The target is an HD-GYP domain-containing protein from an unclassified Oleiphilus.

Target sequence, possibly a single domain of the protein: MALTSKVLGEAYGLDRHDVKILYKAAPLHDIGKIAIPDHILNKPGKLTPEEWETMKTHAQIGHDILASSELEVLRAGAVVSVGHHENWDGSGYPKGIAGENIPIFARIAALADVFDALINKRSYKHAWDIEDVRKFFVEMNGVKFQPELVDLLFENEAKLLEIQRAYPD

Starting minibinder, 82 residues: SDDDEAEEERRIRELREELRARMRAVKRAAGSMSPAAVLRAIIAIVLNLLRRLLQFDSESVMKAVTEFIRELRETRKEIEAQ

Here is the predicted structure of the unmutated complex.
């Protein structure tokens, strides 16, 4: 996730400082899960509506944890935590913000998180083949993800797949 | 360089060992603490260690950040099961 965010941040045109901050902040995105009860966090199968509302709170909780610090990397992690489940079309959470109202670090990290999750077995029983991954990002273009970032993902796909082979964890 | 990476790996190991020791202390004290107090203690420990870990710029640091967050969740899981 961190290396994927770095590649996309560079391709998007973030300066070297912002790329370094994004790279260090991206792994912090799910820190708020520390506050989610284990029986919800690791539940096999579908969450109830009530459990889902509890699960969604990790985004804001992660923000609140990290925003207490004055360190730039931790404050960037707070931005990524609260924003990485917002959707480009405004259908996301916790605030339902849309488009460029979502901070750029959160937009990049959200895409990188999903890409790495689909390519790797960790978040799914079987890793997706690349064609199914491409289809998903085509379907979610302009819905979950900013169109320009989806374009950059496809333009840099070979590099991103090489990273996954070199750093499978 | 290789010497810098070895020194950084040593410091990461030291922070990981400190994390585990502080998490064991929280587990021992958990029976006399409210669930909210346990969570606050765990968060304070992690923020302290993240501040120290994130001073380094290497890629191995990013792996360690992920591992530290996982250790937190495992500690909270163990306390919750009790």
């Amino acid at each position: 996730m961190a290396l994927t965010s770095k590649v996309l941040g560079e391709a998007y045109g973030l300066d070297r400082h912002d790329v370094k901050i994004l790279y260090k902040a991206a792994p912090l995105h799910d820190i708020g899960k520390i506050a989610i009860p284990d029986h919800i966090l690791n539940k096999p199968g579908k969450l109830t509506p009530e459990e889902w509302e509890t699960m969604k709170t990790h985004a804001q909780i992660g923000h609140d944890i990290l925003a207490s610090s004055e360190l730039e990397v931790l404050r960037a992690g707070a931005v990524v935590s609260v924003g990485h489940h917002e959707n480009w079309d405004g259908s996301g959470y916790p605030k339902g913000i849309a488009g460029e109202n979502i901070p750029i670090f959160a937009r990049i990290a959200a895409l990188a998180d999903v890409f790495d999750a689909l390519i790797n077995k960790r978040s799914y029983k079987h890793a997706w083949d690349i064609e199914d991954v491409r289809k998903f990002f085509v379907e979610m273009n302009g819905v979950k993800f900013q169109p320009e970032l989806v374009d950059l993902l496809f333009e840099n796909e070979a590099k991103l797949l090489e990273i996954q082979r070199a750093y499978p964890d | 360089s290789d010497d810098d990476e070895a020194e950084e790996e040593r410091r990461i190991r030291e922070l990981r060992e400190e994390l585990r020791a502080r998490m064991r202390a929280v587990k021992r004290a958990a029976g006399s603490m409210s669930p909210a107090a346990v969570l606050r203690a765990i968060i304070a420990i992690v923020l302290n260690l993240l501040r120290r870990l994130l001073q380094f710029d290497s890629e191995s640091v990013m792996k360690a950040v992920t591992e530290f967050i996982r250790e937190l969740r495992e500690t909270r899981k163990e306390i919750e099961a009790q």

Nothing here comes from a binding experiment: every structure and outcome is a computed prediction.

## Step 1: L50D

Taken alone, the L50D variant is predicted to bind far less tightly than the starting design, our first running best. L50, on binder helix 2, rests against target L28. With aspartate there, the binder can no longer be placed reliably on the target, so there are no new contacts to read. The likely problem is the cost of stripping water from a carboxylate beside a hydrophobic residue. L50 stays.

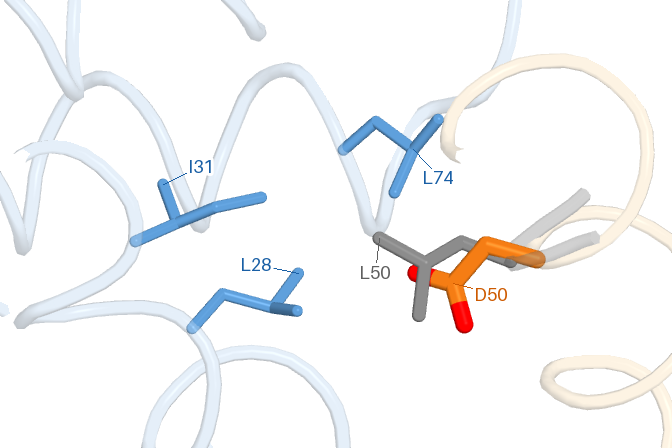
L50D near target L28, I31 and L74, with the old side chain in gray, the new one in orange and target residues in blue. These views use one predicted model apiece and draw its polar contacts as dashes; the description keeps to bonds found in a majority of the models.

## Step 2: V46L

The V46L variant should, by prediction, bind more tightly than the running best. V46 on binder helix 2 only grazes target I31, whereas leucine settles against it. Leucine reaches one carbon further, so it probably closes a small hydrophobic gap. V46L is carried forward.

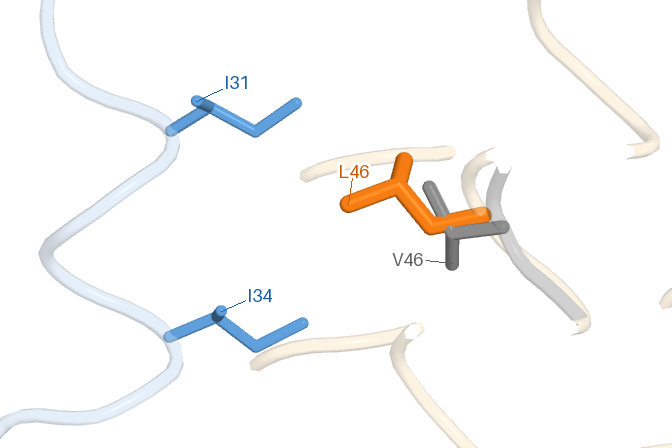
V46L with target I31 and I34.

## Step 3: K77R

Introduced into the running best, K77R produces no net change in predicted binding. K77 on binder helix 3 lies against target D38, and arginine does the same. Both are long, positively charged side chains next to an acid, which may be why the swap matters so little. It is not kept.

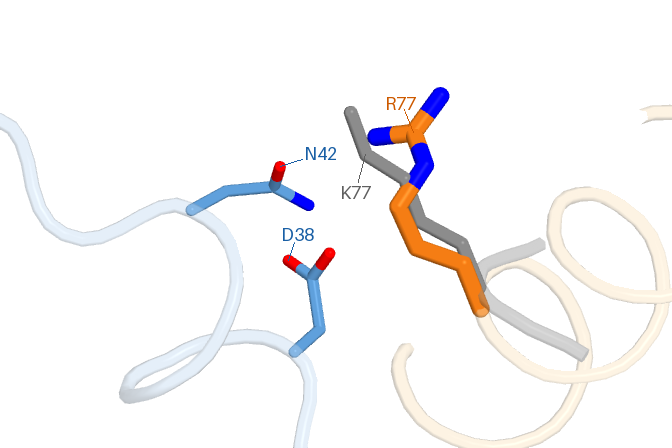
K77R with target D38 and N42.

## Step 4: D57S

For the D57S variant, the computed strength of binding holds about steady. In the running best, binder loop residue D57 forms a salt bridge with target K20 and leans on target K24. Serine only brushes those two and target Y23. Binder F56 also loses its backbone hydrogen bond to target K24, and binder M62 its contact with target P27.

The salt bridge seems to be worth little, as is common for ion pairs that compete with water. The running best keeps D57.

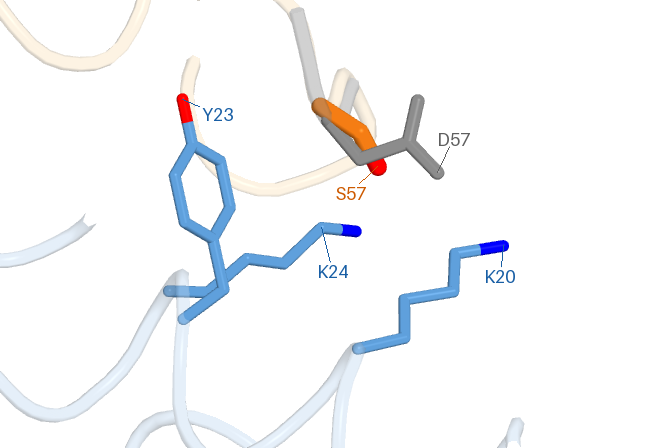
D57S beside target K20, Y23 and K24.

## Step 5: K77N

Given K77N, the variant is expected to roughly equal the running best in binding. Asparagine keeps the contact with target D38 and adds a hydrogen bond to it, while giving up the positive charge. Either those effects cancel or this position contributes little. K77 stays.

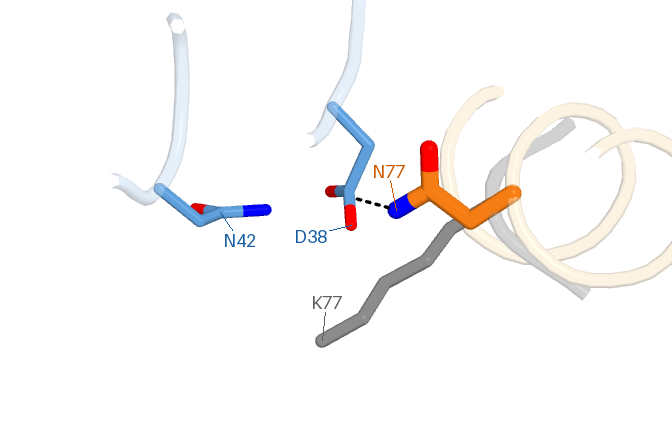
K77N with target D38 and N42.

## Step 6: L54D

On its own, L54D is predicted to leave the binder far less tightly bound than the running best. L54 on binder helix 2 makes a backbone hydrogen bond to target K24 and nestles against target L28 and V73. Aspartate holds no lasting contact with the target, and binder L50 comes away from target L28 too.

As in step 1, an acid facing the L28 patch appears to disturb more than its own position. The substitution is dropped.

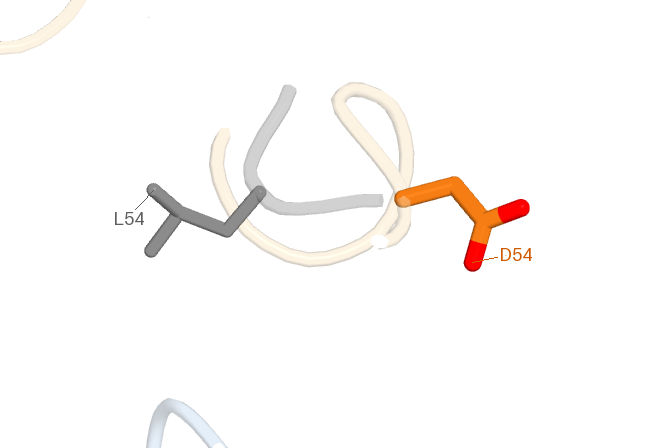
L54D, with the old binder superimposed on the new pose and no target residue near enough to draw.

## Step 7: F56G+E59P

The F56G+E59P variant should bind more tightly than the running best, as modelled. In the binder loop, F56 makes a backbone hydrogen bond to target K24, which glycine only skims. On helix 3, both E59 and its proline replacement sit against target Y167. Elsewhere, binder L54 gains side-chain contact with target K24 and binder R73 meets target K33, while binder L50 and M62 lose target L74 and P27, respectively.

Glycine may let the loop turn more easily, and proline often suits the start of a helix. Since they arrive together, this step cannot credit either one. Both are carried forward.

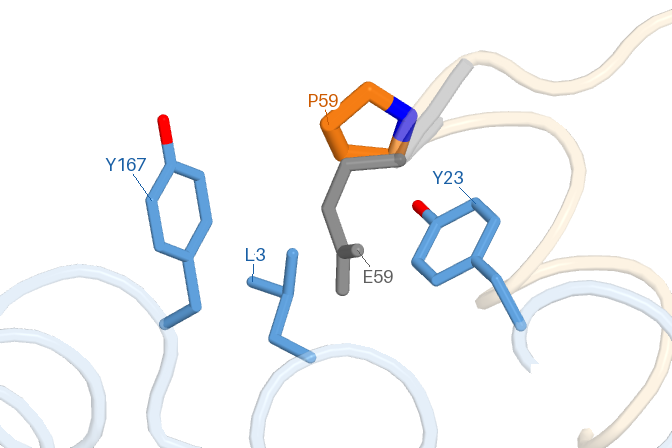
E59P with target L3, Y23 and Y167.

## Step 8: I43S+L46K

Introduced into the running best, I43S+L46K produces a large loss in predicted binding. On binder helix 2, I43 contacts target I65 and L46 contacts target I31. The variant has no dependable modelled placement on the target.

Serine removes hydrophobic bulk and lysine brings a charge to a nonpolar surface, so either or both could be responsible. Neither is kept.

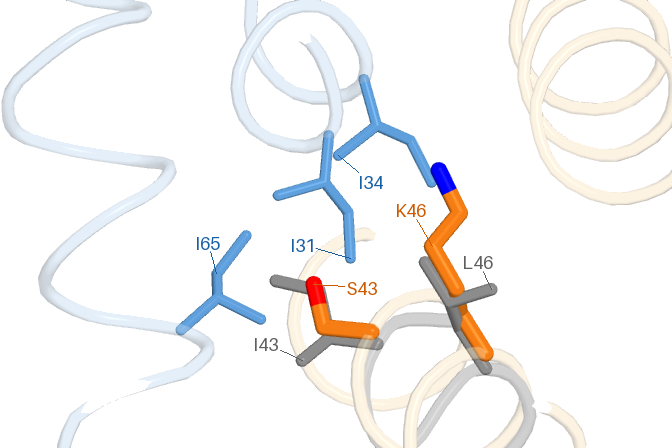
I43S+L46K near target I31, I34 and I65.

## Step 9: K77R

For K77R, now in the design carrying G56 and P59, the predicted strength of binding persists. Arginine keeps lysine's contact with target D38 and this time forms a salt bridge with it. The added ion pair brings no evident benefit, perhaps because it only repays the cost of displacing water. K77 stays.

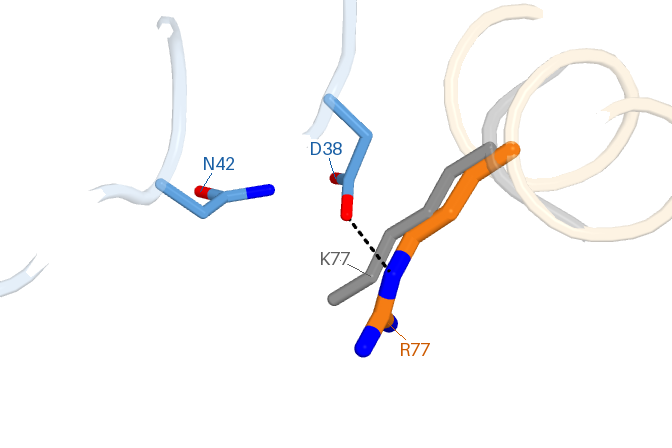
K77R beside target D38 and N42.

## Step 10: G56Y

Given G56Y, the variant is expected to fall short of the running best in binding. Glycine and tyrosine both make only glancing contact with target K24, so the ring adds no real interface, and neighbouring binder D57 loses its hold on that lysine.

Together with step 7, this suggests that the loop does better with glycine than with an aromatic residue, possibly because of the backbone shapes glycine allows. G56 is retained.

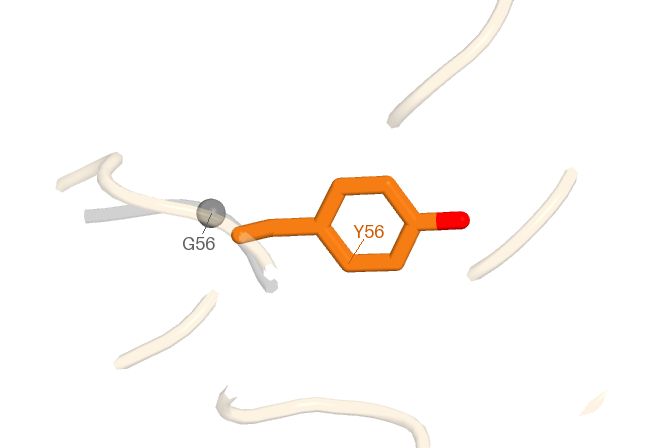
G56Y, with no target residue close enough to be drawn.

## Step 11: M62Y

Taken alone, the M62Y variant is predicted to bind much less tightly than the running best. M62 on binder helix 3 lies against target Y23 and K24. Tyrosine gives up both and meets target A2 and P27 instead.

A flexible methionine can mould itself to this surface, while a rigid ring probably cannot fit the same space. M62 stays.

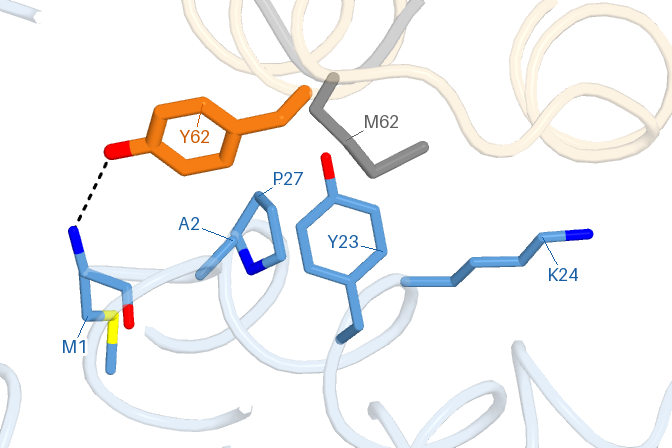
M62Y among target M1, A2, Y23, K24 and P27.

## Step 12: L72A

The L72A variant should bind more tightly than the running best, according to the prediction. On binder helix 3, leucine and alanine alike only graze target I34, so the local contacts do not explain the gain.

The changes lie elsewhere: binder I43 picks up target I34, binder L54 picks up target L28, and binder M62 regains target P27, although binder L50 loses target L28. The smaller side chain may let the helices settle differently on the target. L72A is carried forward.

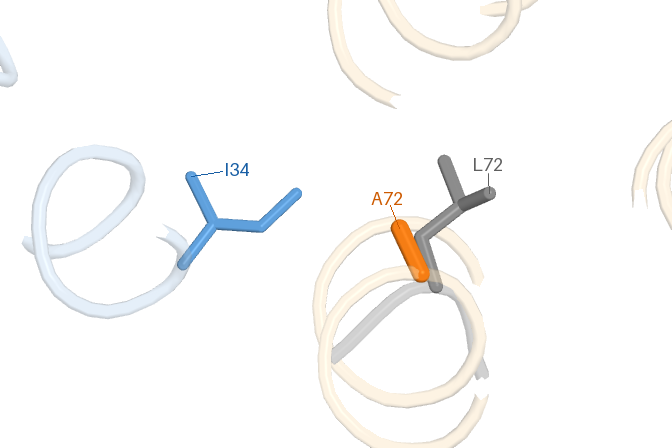
L72A next to target I34.

## Step 13: I69F

Placed in the running best, I69F produces a loss in computed binding. I69 on binder helix 3 touches target L28 and I31. Phenylalanine keeps I31 but trades L28 for target K33 and I34. Binder D57 loses its backbone hydrogen bond to target Y23, and binder M62 loses target A2 and P27.

The ring is hydrophobic, but it may be bulky enough to lift the start of helix 3 away from the target. I69 stays.

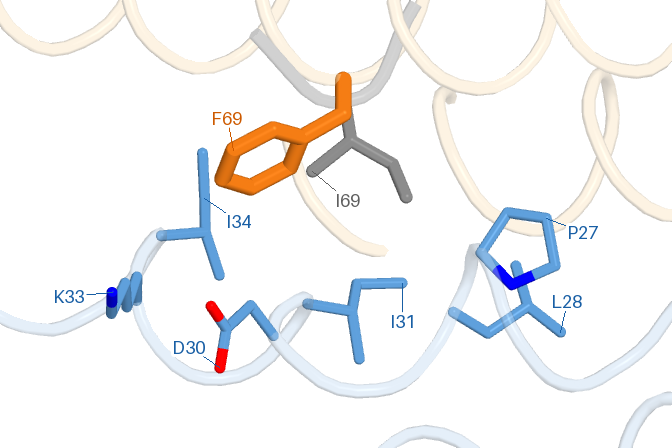
I69F among target P27, L28, D30, I31, K33 and I34.

## Step 14: I43T+V65I

For the I43T+V65I variant, the modelled strength of binding is about unchanged. On binder helix 2, threonine keeps I43's contact with target I65 but not with target I34. On helix 3, V65 and its isoleucine replacement both rest on target P27. Binder L54 also loses target L28.

Both substitutions preserve a beta-branched shape and may simply be tolerated, though one could be offsetting the other. The pair is not kept.

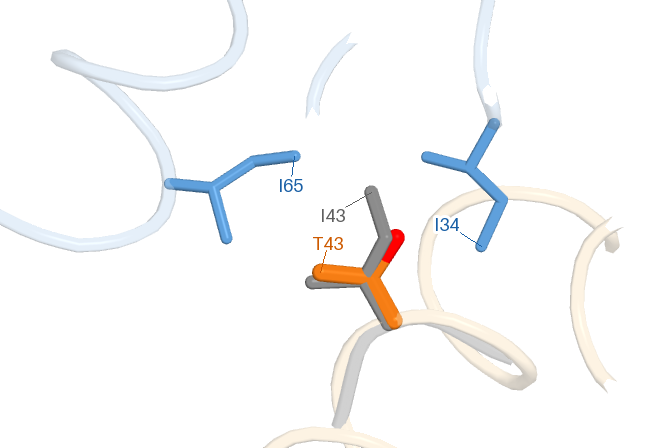
I43T with target I34 and I65.

## Step 15: K77R

Given K77R in the design that now includes A72, the variant is expected to match the running best in binding. Arginine again adds a salt bridge to the existing contact with target D38. With lysine, arginine and asparagine faring alike, the exact way binder position 77 meets D38 seems unimportant. K77 stays.

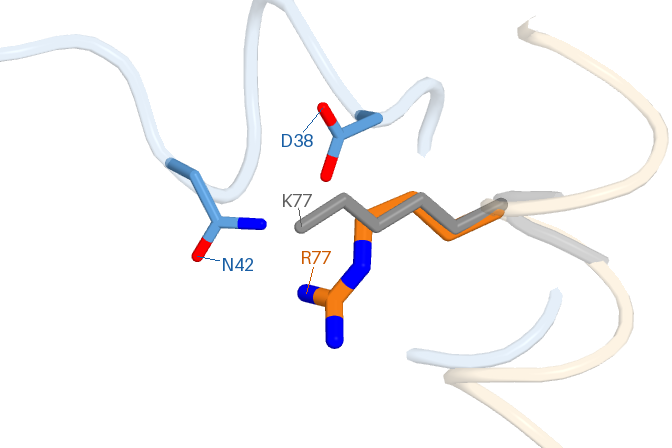
K77R alongside target D38 and N42.

## Step 16: R76F

By itself, R76F is predicted to bind about as tightly as the running best. R76 on binder helix 3 donates hydrogen bonds to the backbone of target I34 and A35. Phenylalanine cannot do this and only skims I34. Binder L39, I42 and D57 lose their packing against target A35, I34 and K24, respectively, while binder K77 gains a salt bridge with target D38.

These contacts do not readily explain a neutral result, as more seems lost than gained. R76 stays.

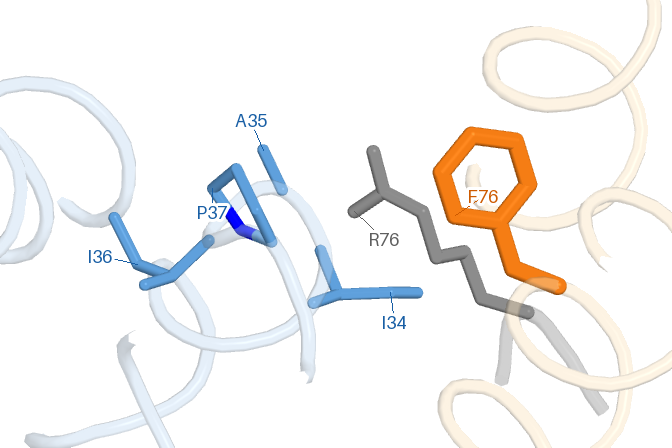
R76F near target I34, A35, I36 and P37.

## Step 17: R76Y

The R76Y variant should bind about as well as the running best, as computed. Tyrosine likewise gives up arginine's hydrogen bonds and makes only light contact with target I34, which binder I42 also loses. Binder R73 leaves target K33, forming hydrogen bonds to the backbone of target I34 and I36 and a salt bridge with target D38.

R73 may be compensating, but phenylalanine is tolerated without that rearrangement. The simpler inference is that R76's hydrogen bonds are dispensable. R76Y is not kept.

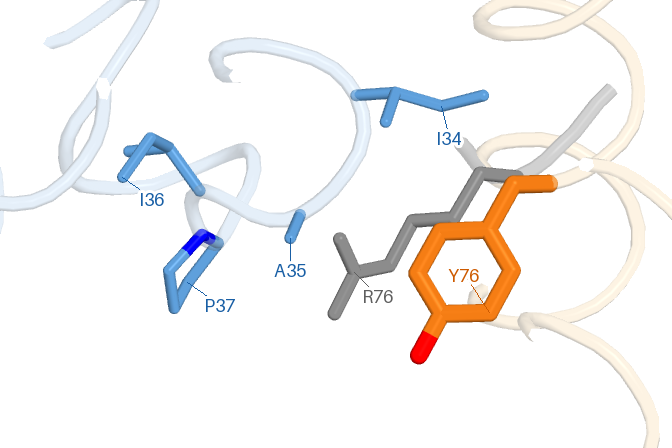
R76Y near target I34, A35, I36 and P37.

## The resulting design

The best design overall is the one from step 12, carrying V46L+F56G+E59P+L72A. It is predicted to bind far better than the start, and its interface is modelled with confidence.

Final sequence: SDDDEAEEERRIRELREELRARMRAVKRAAGSMSPAAVLRAIIAILLNLLRRLLQGDSPSVMKAVTEFIREARETRKEIEAQ

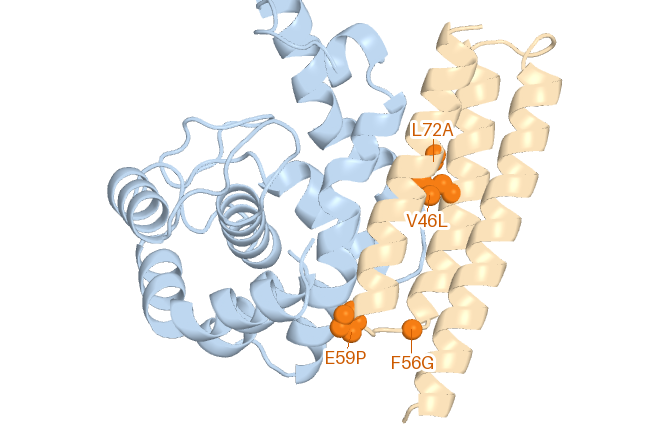
The whole final complex, with the target in pale blue, the binder in pale orange and side chains that differ from the start as orange spheres.

## What this target wants from a binder

The predictions favor aliphatic side chains over the target's hydrophobic surface around L28, I31, I34 and I65. The clearest preferences on the binder are leucine at 46, reaching target I31, leucine at 54, against target K24 and L28, and isoleucine at 69, spanning target L28 and I31. Flexible methionine suits position 62, where it meets target A2, Y23, K24 and P27. Leucine is also strongly favored over aspartate at 50, although its contact with target L28 is absent from the final model. Binder L39, I42, I43 and L47 extend the hydrophobic face, but none is tested alone.

Around that face, the predictions favor alanine at binder position 72 and glycine at 56, the latter in combination with proline at 59. The polar contacts of binder positions 57, 76 and 77 appear replaceable, and an extra salt bridge to target D38 brings no predicted gain. The things to avoid are charges on the hydrophobic face of helix 2 and aromatic rings at 56, 62 or 69.